Edits to a minibinder against a Roadblock/LAMTOR2 domain protein

The target is a Roadblock/LAMTOR2 domain-containing protein from Dictyostelia: MTNCNRSNAAIAPKLMKQVQVKLKEVQQLFPITTNSLIIDKNGEIIVETSQNNLGQKELSNTIHQLKTYAISFVSTLQEKDDCSHIHIRGEKNMFSFYIVRDSVSKYREEPLFNLVILAFFTQMDFEAGKKFNFQQADDKVKLICQDLLHLLANTKI

The starting design is a minibinder of 64 residues: GKTYEEVLKELRNLVEAGEKDVDRILALARKAEKMTDDHDDIDVAASAFASRNPEHREKIYDFI

The site lies on two helical stretches of the target, from Lys14 to Gln28 and from Leu143 to Leu151. Charged residues, including Lys17, Lys22, Lys24, Glu25 and Asp147, mingle there with the nonpolar Val21, Leu143, Ile144 and Leu151. The binder meets them mainly through its third and fourth helices and its C-terminal residue.

Every structure and outcome here is a computed prediction, not a laboratory measurement. Each trial edits the current lead, the best design so far, and is judged against it.

The first trial puts valine in place of Ala50, a third-helix residue that only grazes the target's Lys22 and Asp147. The edit is likely an improvement, and it enters the current lead. Valine makes the same faint contacts, while the binder's Tyr61 stops resting against target Lys22. The contacts do not explain the gain.

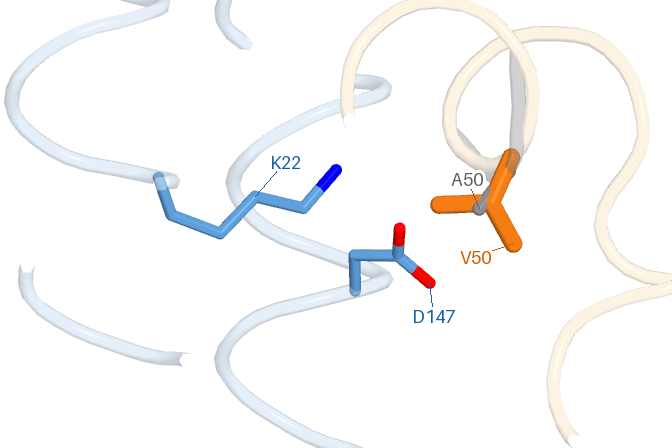
Valine in place of Ala50, with the old side chain gray, the new one orange, and the target's Lys22 and Asp147 blue. Each close-up shows one of several predicted models, with close polar atoms joined by dashes; the description keeps to bonds found in a majority of the models.

The second trial puts threonine in place of Asp41 and valine in place of Ser51, both in the third helix. The aspartate brushes the target's Gln28, and the serine hydrogen-bonds to its Lys22 and Glu25. When it comes to this pair, predicted binding gets worse, and neither edit is kept. Thr41 finds no stable partner, and Val51 lies against target Leu143 without serine's hydrogen bonds. The missing hydroxyl is a plausible cause, though the two edits cannot be separated.

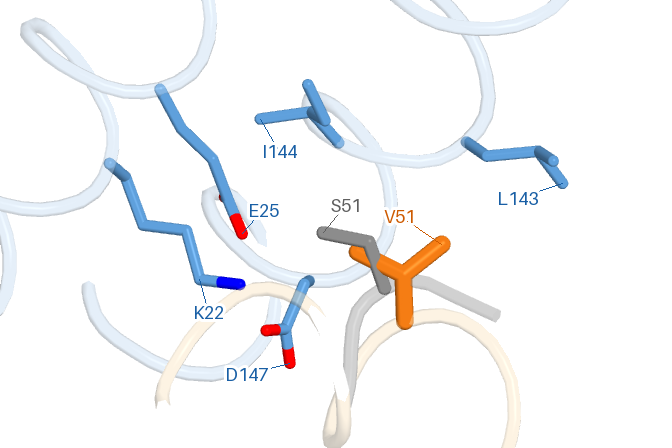
Valine in place of Ser51, near the target's Lys22, Glu25 and Leu143.

The third trial puts leucine in place of Arg12, in the first helix, and valine in place of the terminal Ile64. The arginine scarcely reaches the target's Gln28, while the isoleucine rests on its Gln18 and Val21. These edits greatly weaken modelled binding and are dropped. Leu12 has no lasting contact, Val64 lies against target Lys17 instead, and the binder's Arg57 loses its packing with target Asp147. A shorter terminal side chain may fit less well, but either edit could be responsible.

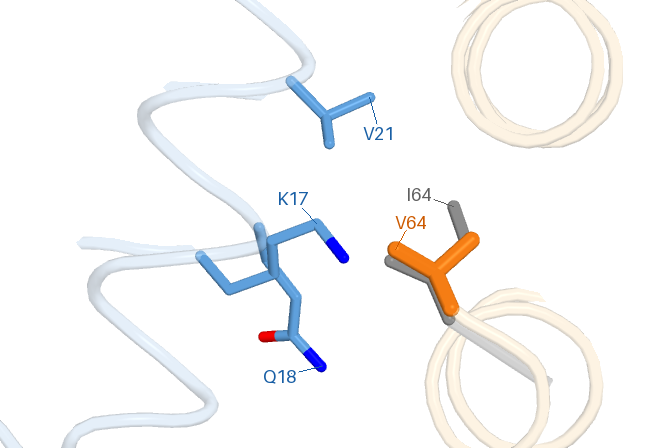
Valine in place of Ile64, with the target's Lys17, Gln18 and Val21.

In the fourth trial the binder receives threonine in place of Ser51, the hydrogen-bond partner of the target's Lys22 and Glu25. What follows is a predicted enhancement of binding, and the edit joins Val50 in the current lead. Threonine keeps both bonds and also packs against target Leu143 and Ile144. It probably suits this mixed surface by offering a hydroxyl to the charged residues and a methyl group to the nonpolar ones, whereas valine could serve only the latter.

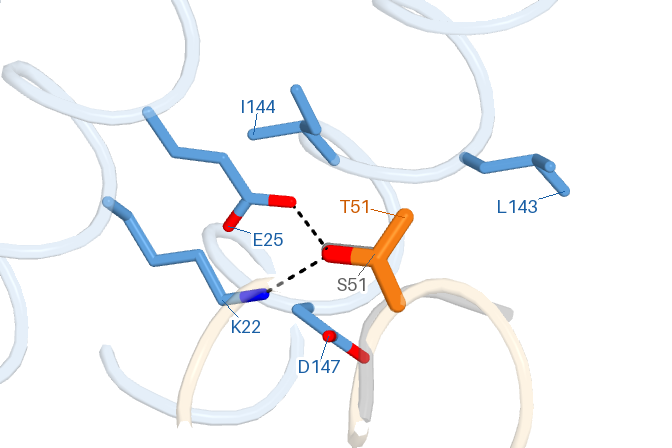
Threonine in place of Ser51, among the target's Lys22, Glu25, Leu143 and Ile144.

The fifth trial puts proline in place of Asp43, which forms a salt bridge from the third helix to the target's Lys17 and leans on its Val21. With proline, the modelled complex seems far more loosely bound, so aspartate stays. The Val21 contact survives, but the salt bridge is gone. Proline also lacks the backbone amide hydrogen that helices use, so the cost may reflect both lost charge and a disturbed helix.

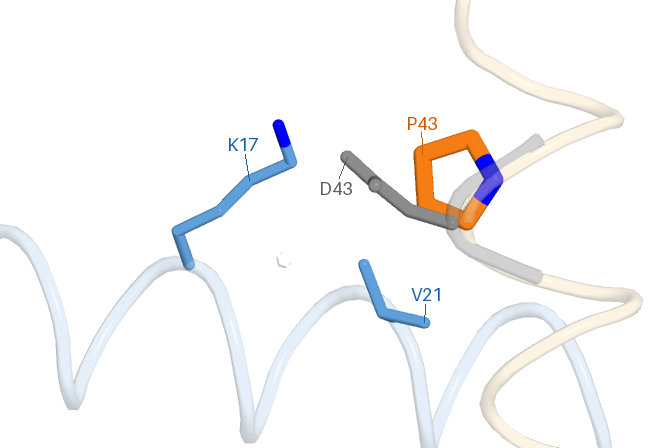
Proline in place of Asp43, beside the target's Lys17 and Val21.

The sixth trial puts alanine in place of Ser47 and glutamate in place of Val50. The serine, also in the third helix, hydrogen-bonds to the target's Lys22 and Glu25, and the valine just reaches its Asp147. With these edits, the predicted association seems to deteriorate, and the current lead stands. Ala47 retains only a backbone hydrogen bond with Lys22. Glu50 gains a salt bridge to that lysine but brings its negative charge close to Asp147. Repulsion, the lost hydroxyl or both may outweigh the new bridge.

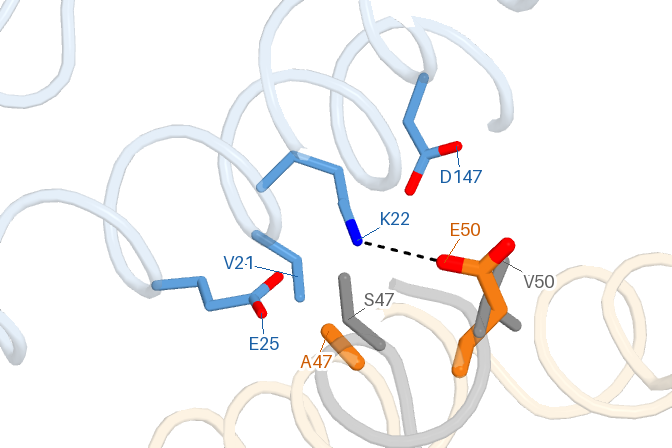
Alanine in place of Ser47 and glutamate in place of Val50, with the target's Lys22, Glu25 and Asp147.

The seventh trial puts tyrosine in place of Val44 and phenylalanine in place of Thr51. The valine lies in the third helix against the target's Lys24 and Glu25, while the threonine bonds to its Lys22 and Glu25 and touches its Leu143 and Ile144. The pair is likely a large setback and is discarded. The binder can no longer be placed reliably, so its new contacts are unknown. One or both rings may be too bulky for this closely fitted helix face.

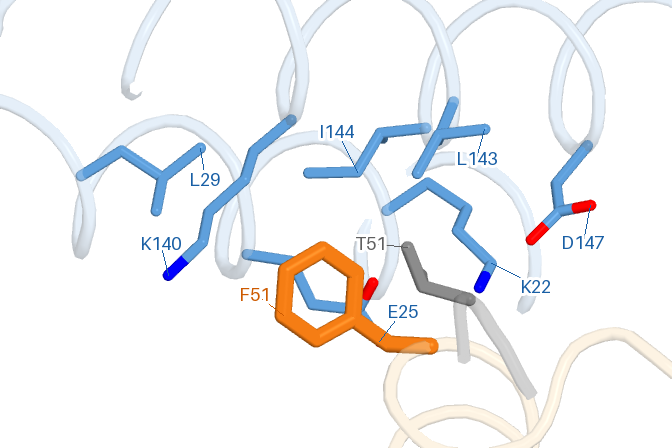
Phenylalanine in place of Thr51, with the target's Lys22, Glu25, Leu143 and Ile144.

The eighth trial puts lysine in place of Ile64, which in the current lead rests on the target's Gln18. Here computed binding gets much worse, and isoleucine remains. The lysine settles on no target residue, and the binder's Tyr61 loses its backbone hydrogen bond with Gln18. A flexible, positive side chain is probably a poor substitute for nonpolar packing so near the target's Lys14 and Lys17.

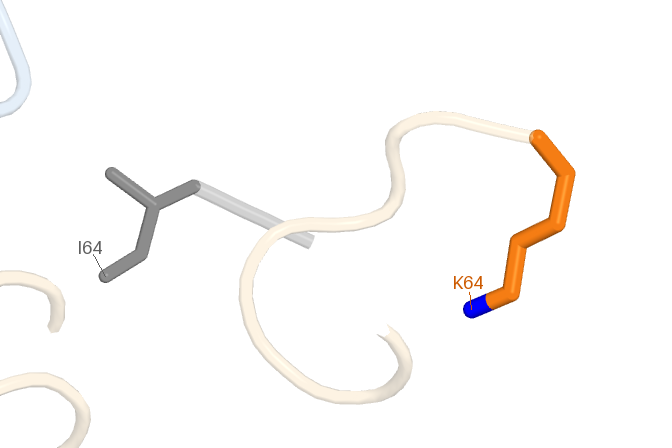
Lysine in place of Ile64, with the old binder laid onto the new pose and no target residue near enough to draw.

The ninth trial puts tyrosine in place of Asp40 and glutamate in place of Arg57. The aspartate, in the third helix, pairs with the target's Lys24. The arginine, in the fourth, forms a salt bridge with target Asp147 and lies against target His150. These edits sharply weaken predicted binding and are not retained. No dependable binding arrangement emerges. Each removes one partner of a salt bridge, and glutamate would face a like charge, so either could contribute.

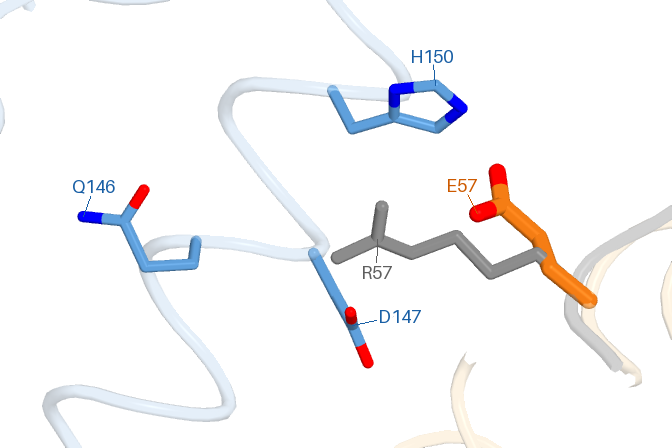
Glutamate in place of Arg57, with the target's Gln146, Asp147 and His150.

In the tenth trial the binder takes phenylalanine in place of Ile64, the neighbour of target Gln18. What follows is a severe impairment of predicted binding, and the edit is dropped. The ring does touch the target's Gln18 and Val21, but the binder's Asp62 loses a backbone hydrogen bond with target Lys14. Accommodating the ring may displace the end of the chain, which suggests that shape matters here as well as nonpolar character.

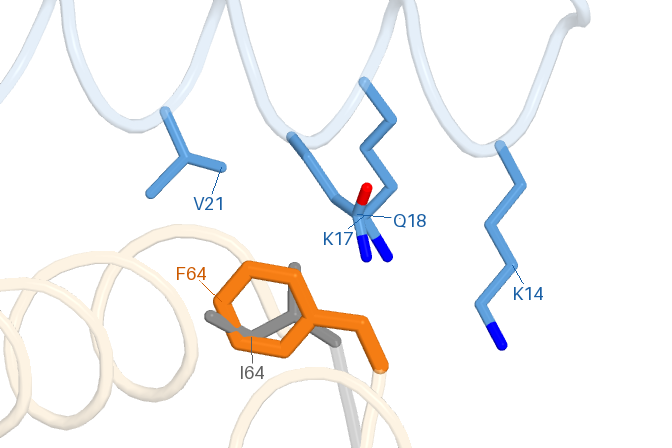
Phenylalanine in place of Ile64, near the target's Lys14, Lys17, Gln18 and Val21.

The eleventh trial puts leucine in place of Arg57, the partner of the target's Asp147 and His150. With leucine, the computed complex seems much more loosely bound, and arginine stays. The binder's position on the target becomes uncertain. Leucine offers nonpolar surface without arginine's charge or reach, and this single edit suggests that the salt bridge helps to anchor the binder.

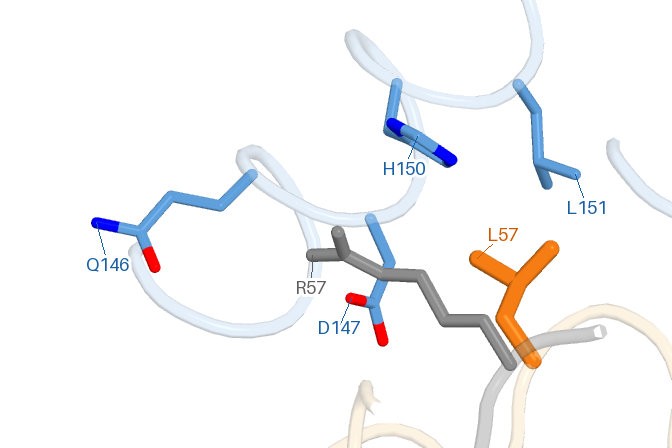
Leucine in place of Arg57, with the target's Asp147, His150 and Leu151.

The twelfth trial puts glutamate in place of Asp43 and asparagine in place of Tyr61. The aspartate engages the target's Lys17 and Val21. The tyrosine, in the fourth helix, packs against target Gln18 and Leu151 and shares a backbone hydrogen bond with Gln18. With this pair, the modelled association seems to deteriorate, and neither edit is kept. Glu43 preserves aspartate's contacts. Asn61 holds Gln18 and adds a backbone bond with target Lys14, but loses Leu151. That lost packing is a likely cause, though glutamate may share the cost.

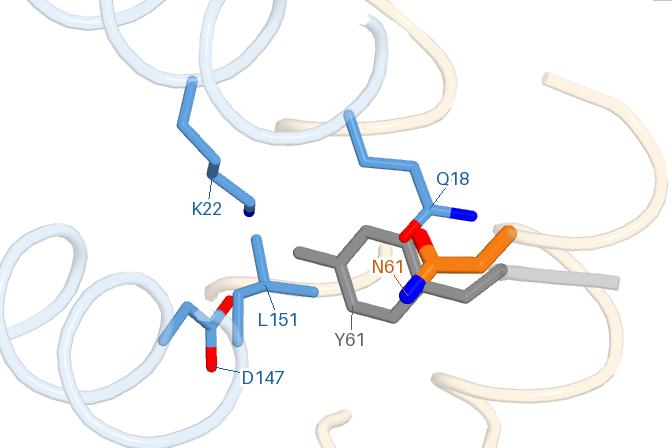
Asparagine in place of Tyr61, with the target's Gln18, Lys22 and Leu151.

The thirteenth trial puts isoleucine in place of Val44 and phenylalanine in place of Tyr61. The valine touches the target's Lys24 and Glu25, and the tyrosine its Gln18 and Leu151. The pair is likely an improvement, and both edits join Val50 and Thr51 in the current lead. The old contacts persist, while Ile44 extends to target Gln28, Phe61 meets target Lys22, and the binder's Ile64 picks up target Lys17. Broader packing probably accounts for the gain, but neither edit can be credited alone.

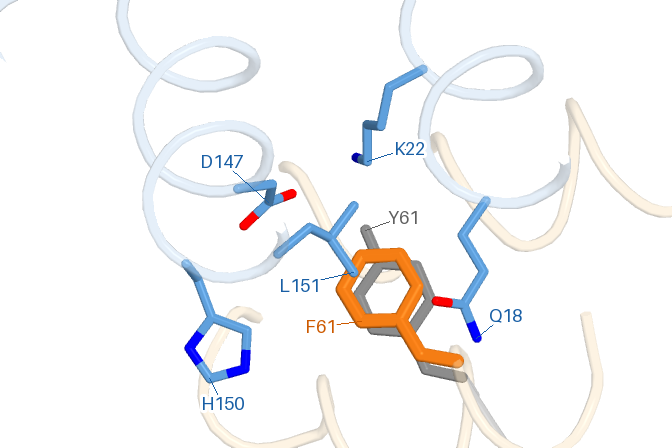
Phenylalanine in place of Tyr61, with the target's Gln18, Lys22 and Leu151.

The fourteenth trial puts tyrosine in place of Arg57, which now lies along the target's Asp147 and His150 and pairs its charge with the former. When it comes to tyrosine, expected binding gets far worse, and the current lead is unchanged. The ring touches both residues but cannot form the salt bridge, and the binder's Thr51 trades its hydrogen bond with target Glu25 for one with Asp147. Packing alone appears insufficient at position 57.

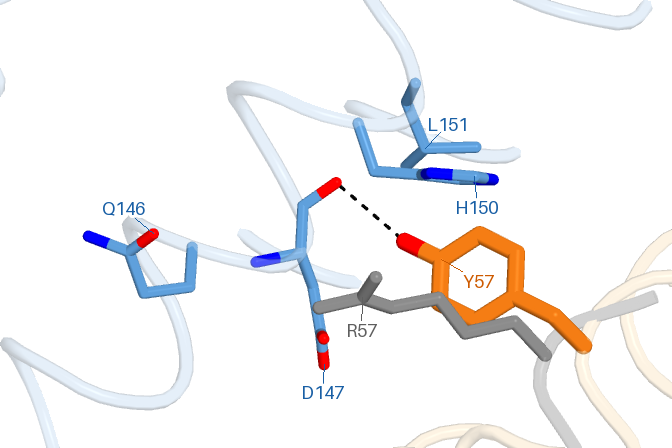
Tyrosine in place of Arg57, beside the target's Asp147 and His150.

The fifteenth trial puts tyrosine in place of Thr51, which bonds to the target's Lys22 and Glu25 and nestles against its Leu143 and Ile144. The edit greatly weakens predicted binding and is discarded. No trustworthy pose results. Tyrosine has a hydroxyl, but carries it at the far end of a large ring. As the earlier pair containing Phe51 also suggests, this position probably has room only for a small side chain.

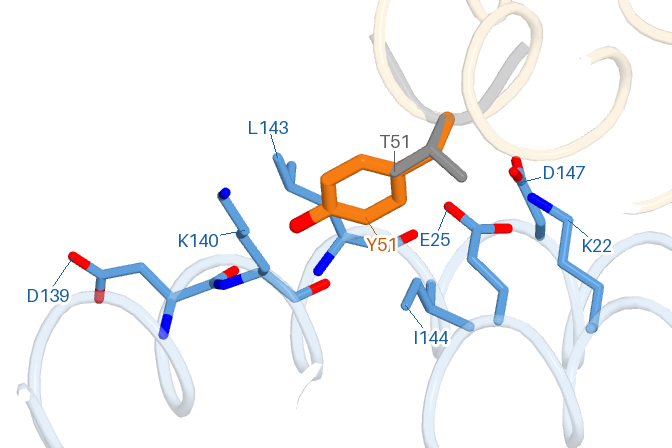
Tyrosine in place of Thr51, laid onto the earlier design's pose, with the target's Lys22, Glu25, Leu143 and Ile144.

In the sixteenth trial the binder carries glutamine in place of Arg57, the residue that bridges to the target's Asp147 and rests on its His150. What follows is a large impairment of modelled binding, so arginine is retained. Glutamine only skims target Asp147, His150 and Leu151. A shorter, neutral polar group apparently replaces neither the charge pairing nor the packing.

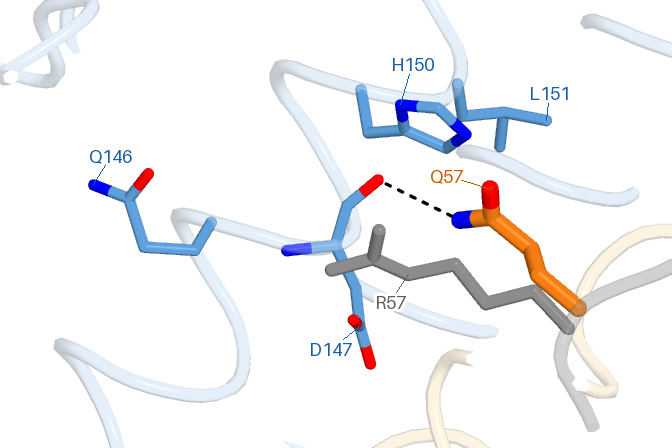
Glutamine in place of Arg57, with the target's Asp147, His150 and Leu151.

The seventeenth trial puts asparagine in place of Phe61, which contacts the target's Gln18, Lys22 and Leu151. With asparagine, the predicted complex seems far more loosely bound, and phenylalanine stays. Asn61 keeps the backbone bond and packing with Gln18 but loses the other two partners. Made alone this time, the edit supports the inference that a large ring is valuable here because it spans both helical stretches of the site.

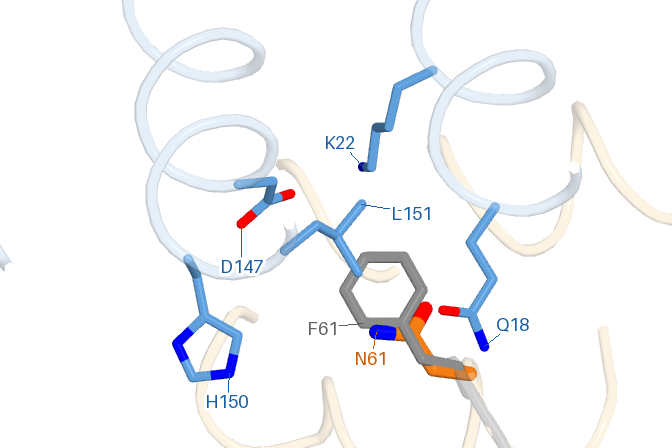
Asparagine in place of Phe61, with the target's Gln18, Lys22 and Leu151.

The eighteenth trial puts glutamine in place of Val50, which lightly touches the target's Lys22 and Asp147. With glutamine, the computed association seems to hold, and the current lead keeps valine. Gln50 hydrogen-bonds to Lys22 and packs against Asp147, while the binder's Arg57 loses its own packing with that aspartate. The gains and the loss may roughly cancel.

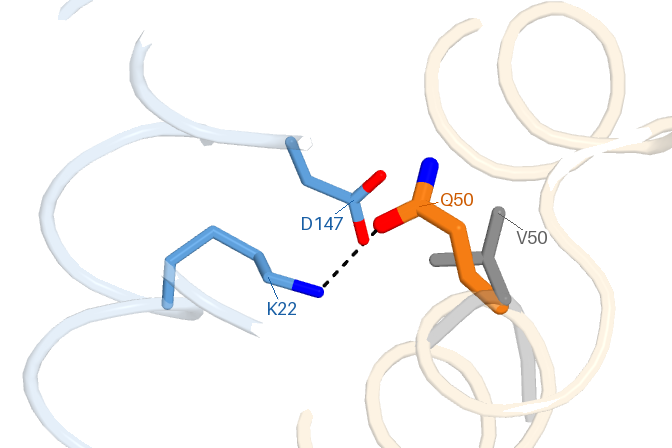
Glutamine in place of Val50, near the target's Lys22 and Asp147.

The best design overall comes from the thirteenth trial and differs from the start by Ile44, Val50, Thr51 and Phe61. It is predicted to be far better than the starting design, and its interface is modelled with confidence. Its sequence is: GKTYEEVLKELRNLVEAGEKDVDRILALARKAEKMTDDHDDIDIAASAFVTRNPEHREKIFDFI

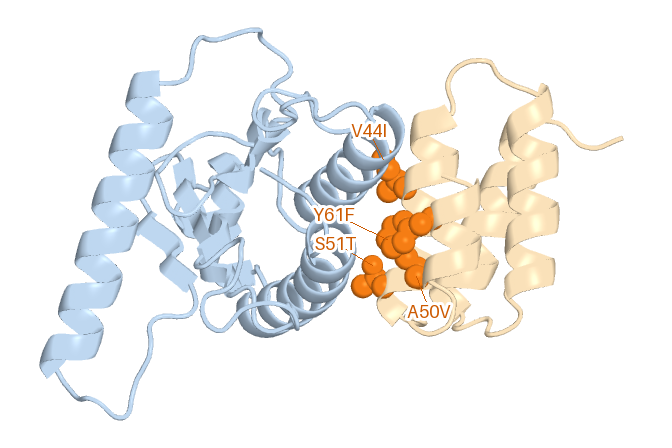
The final complex, with the target pale blue, the binder pale orange, and the side chains that differ from the start as orange spheres.

Against this target, the predictions favor a binder whose third helix matches charges and fits closely. Its Asp40 and Asp43 pair with the target's Lys24 and Lys17, and small hydroxyl-bearing residues at 47 and 51 bond to the target's Lys22 and Glu25. Threonine is preferred at 51, where it also meets target Leu143 and Ile144. The evidence for Asp40 and Ser47 comes only from paired edits, as does the joint advantage of Ile44 and Phe61. At binder position 50, valine and glutamine serve about equally.

Toward the binder's C-terminus, the predictions favor arginine at 57 facing target Asp147, an aromatic ring at 61 reaching from target Gln18 to Leu151, and isoleucine at 64 against target Lys17, Gln18 and Val21. They disfavor proline at 43, large rings at 51, every replacement tried at 57 and 64, asparagine at 61, and possibly a negative charge at 50, close to the target's Asp147.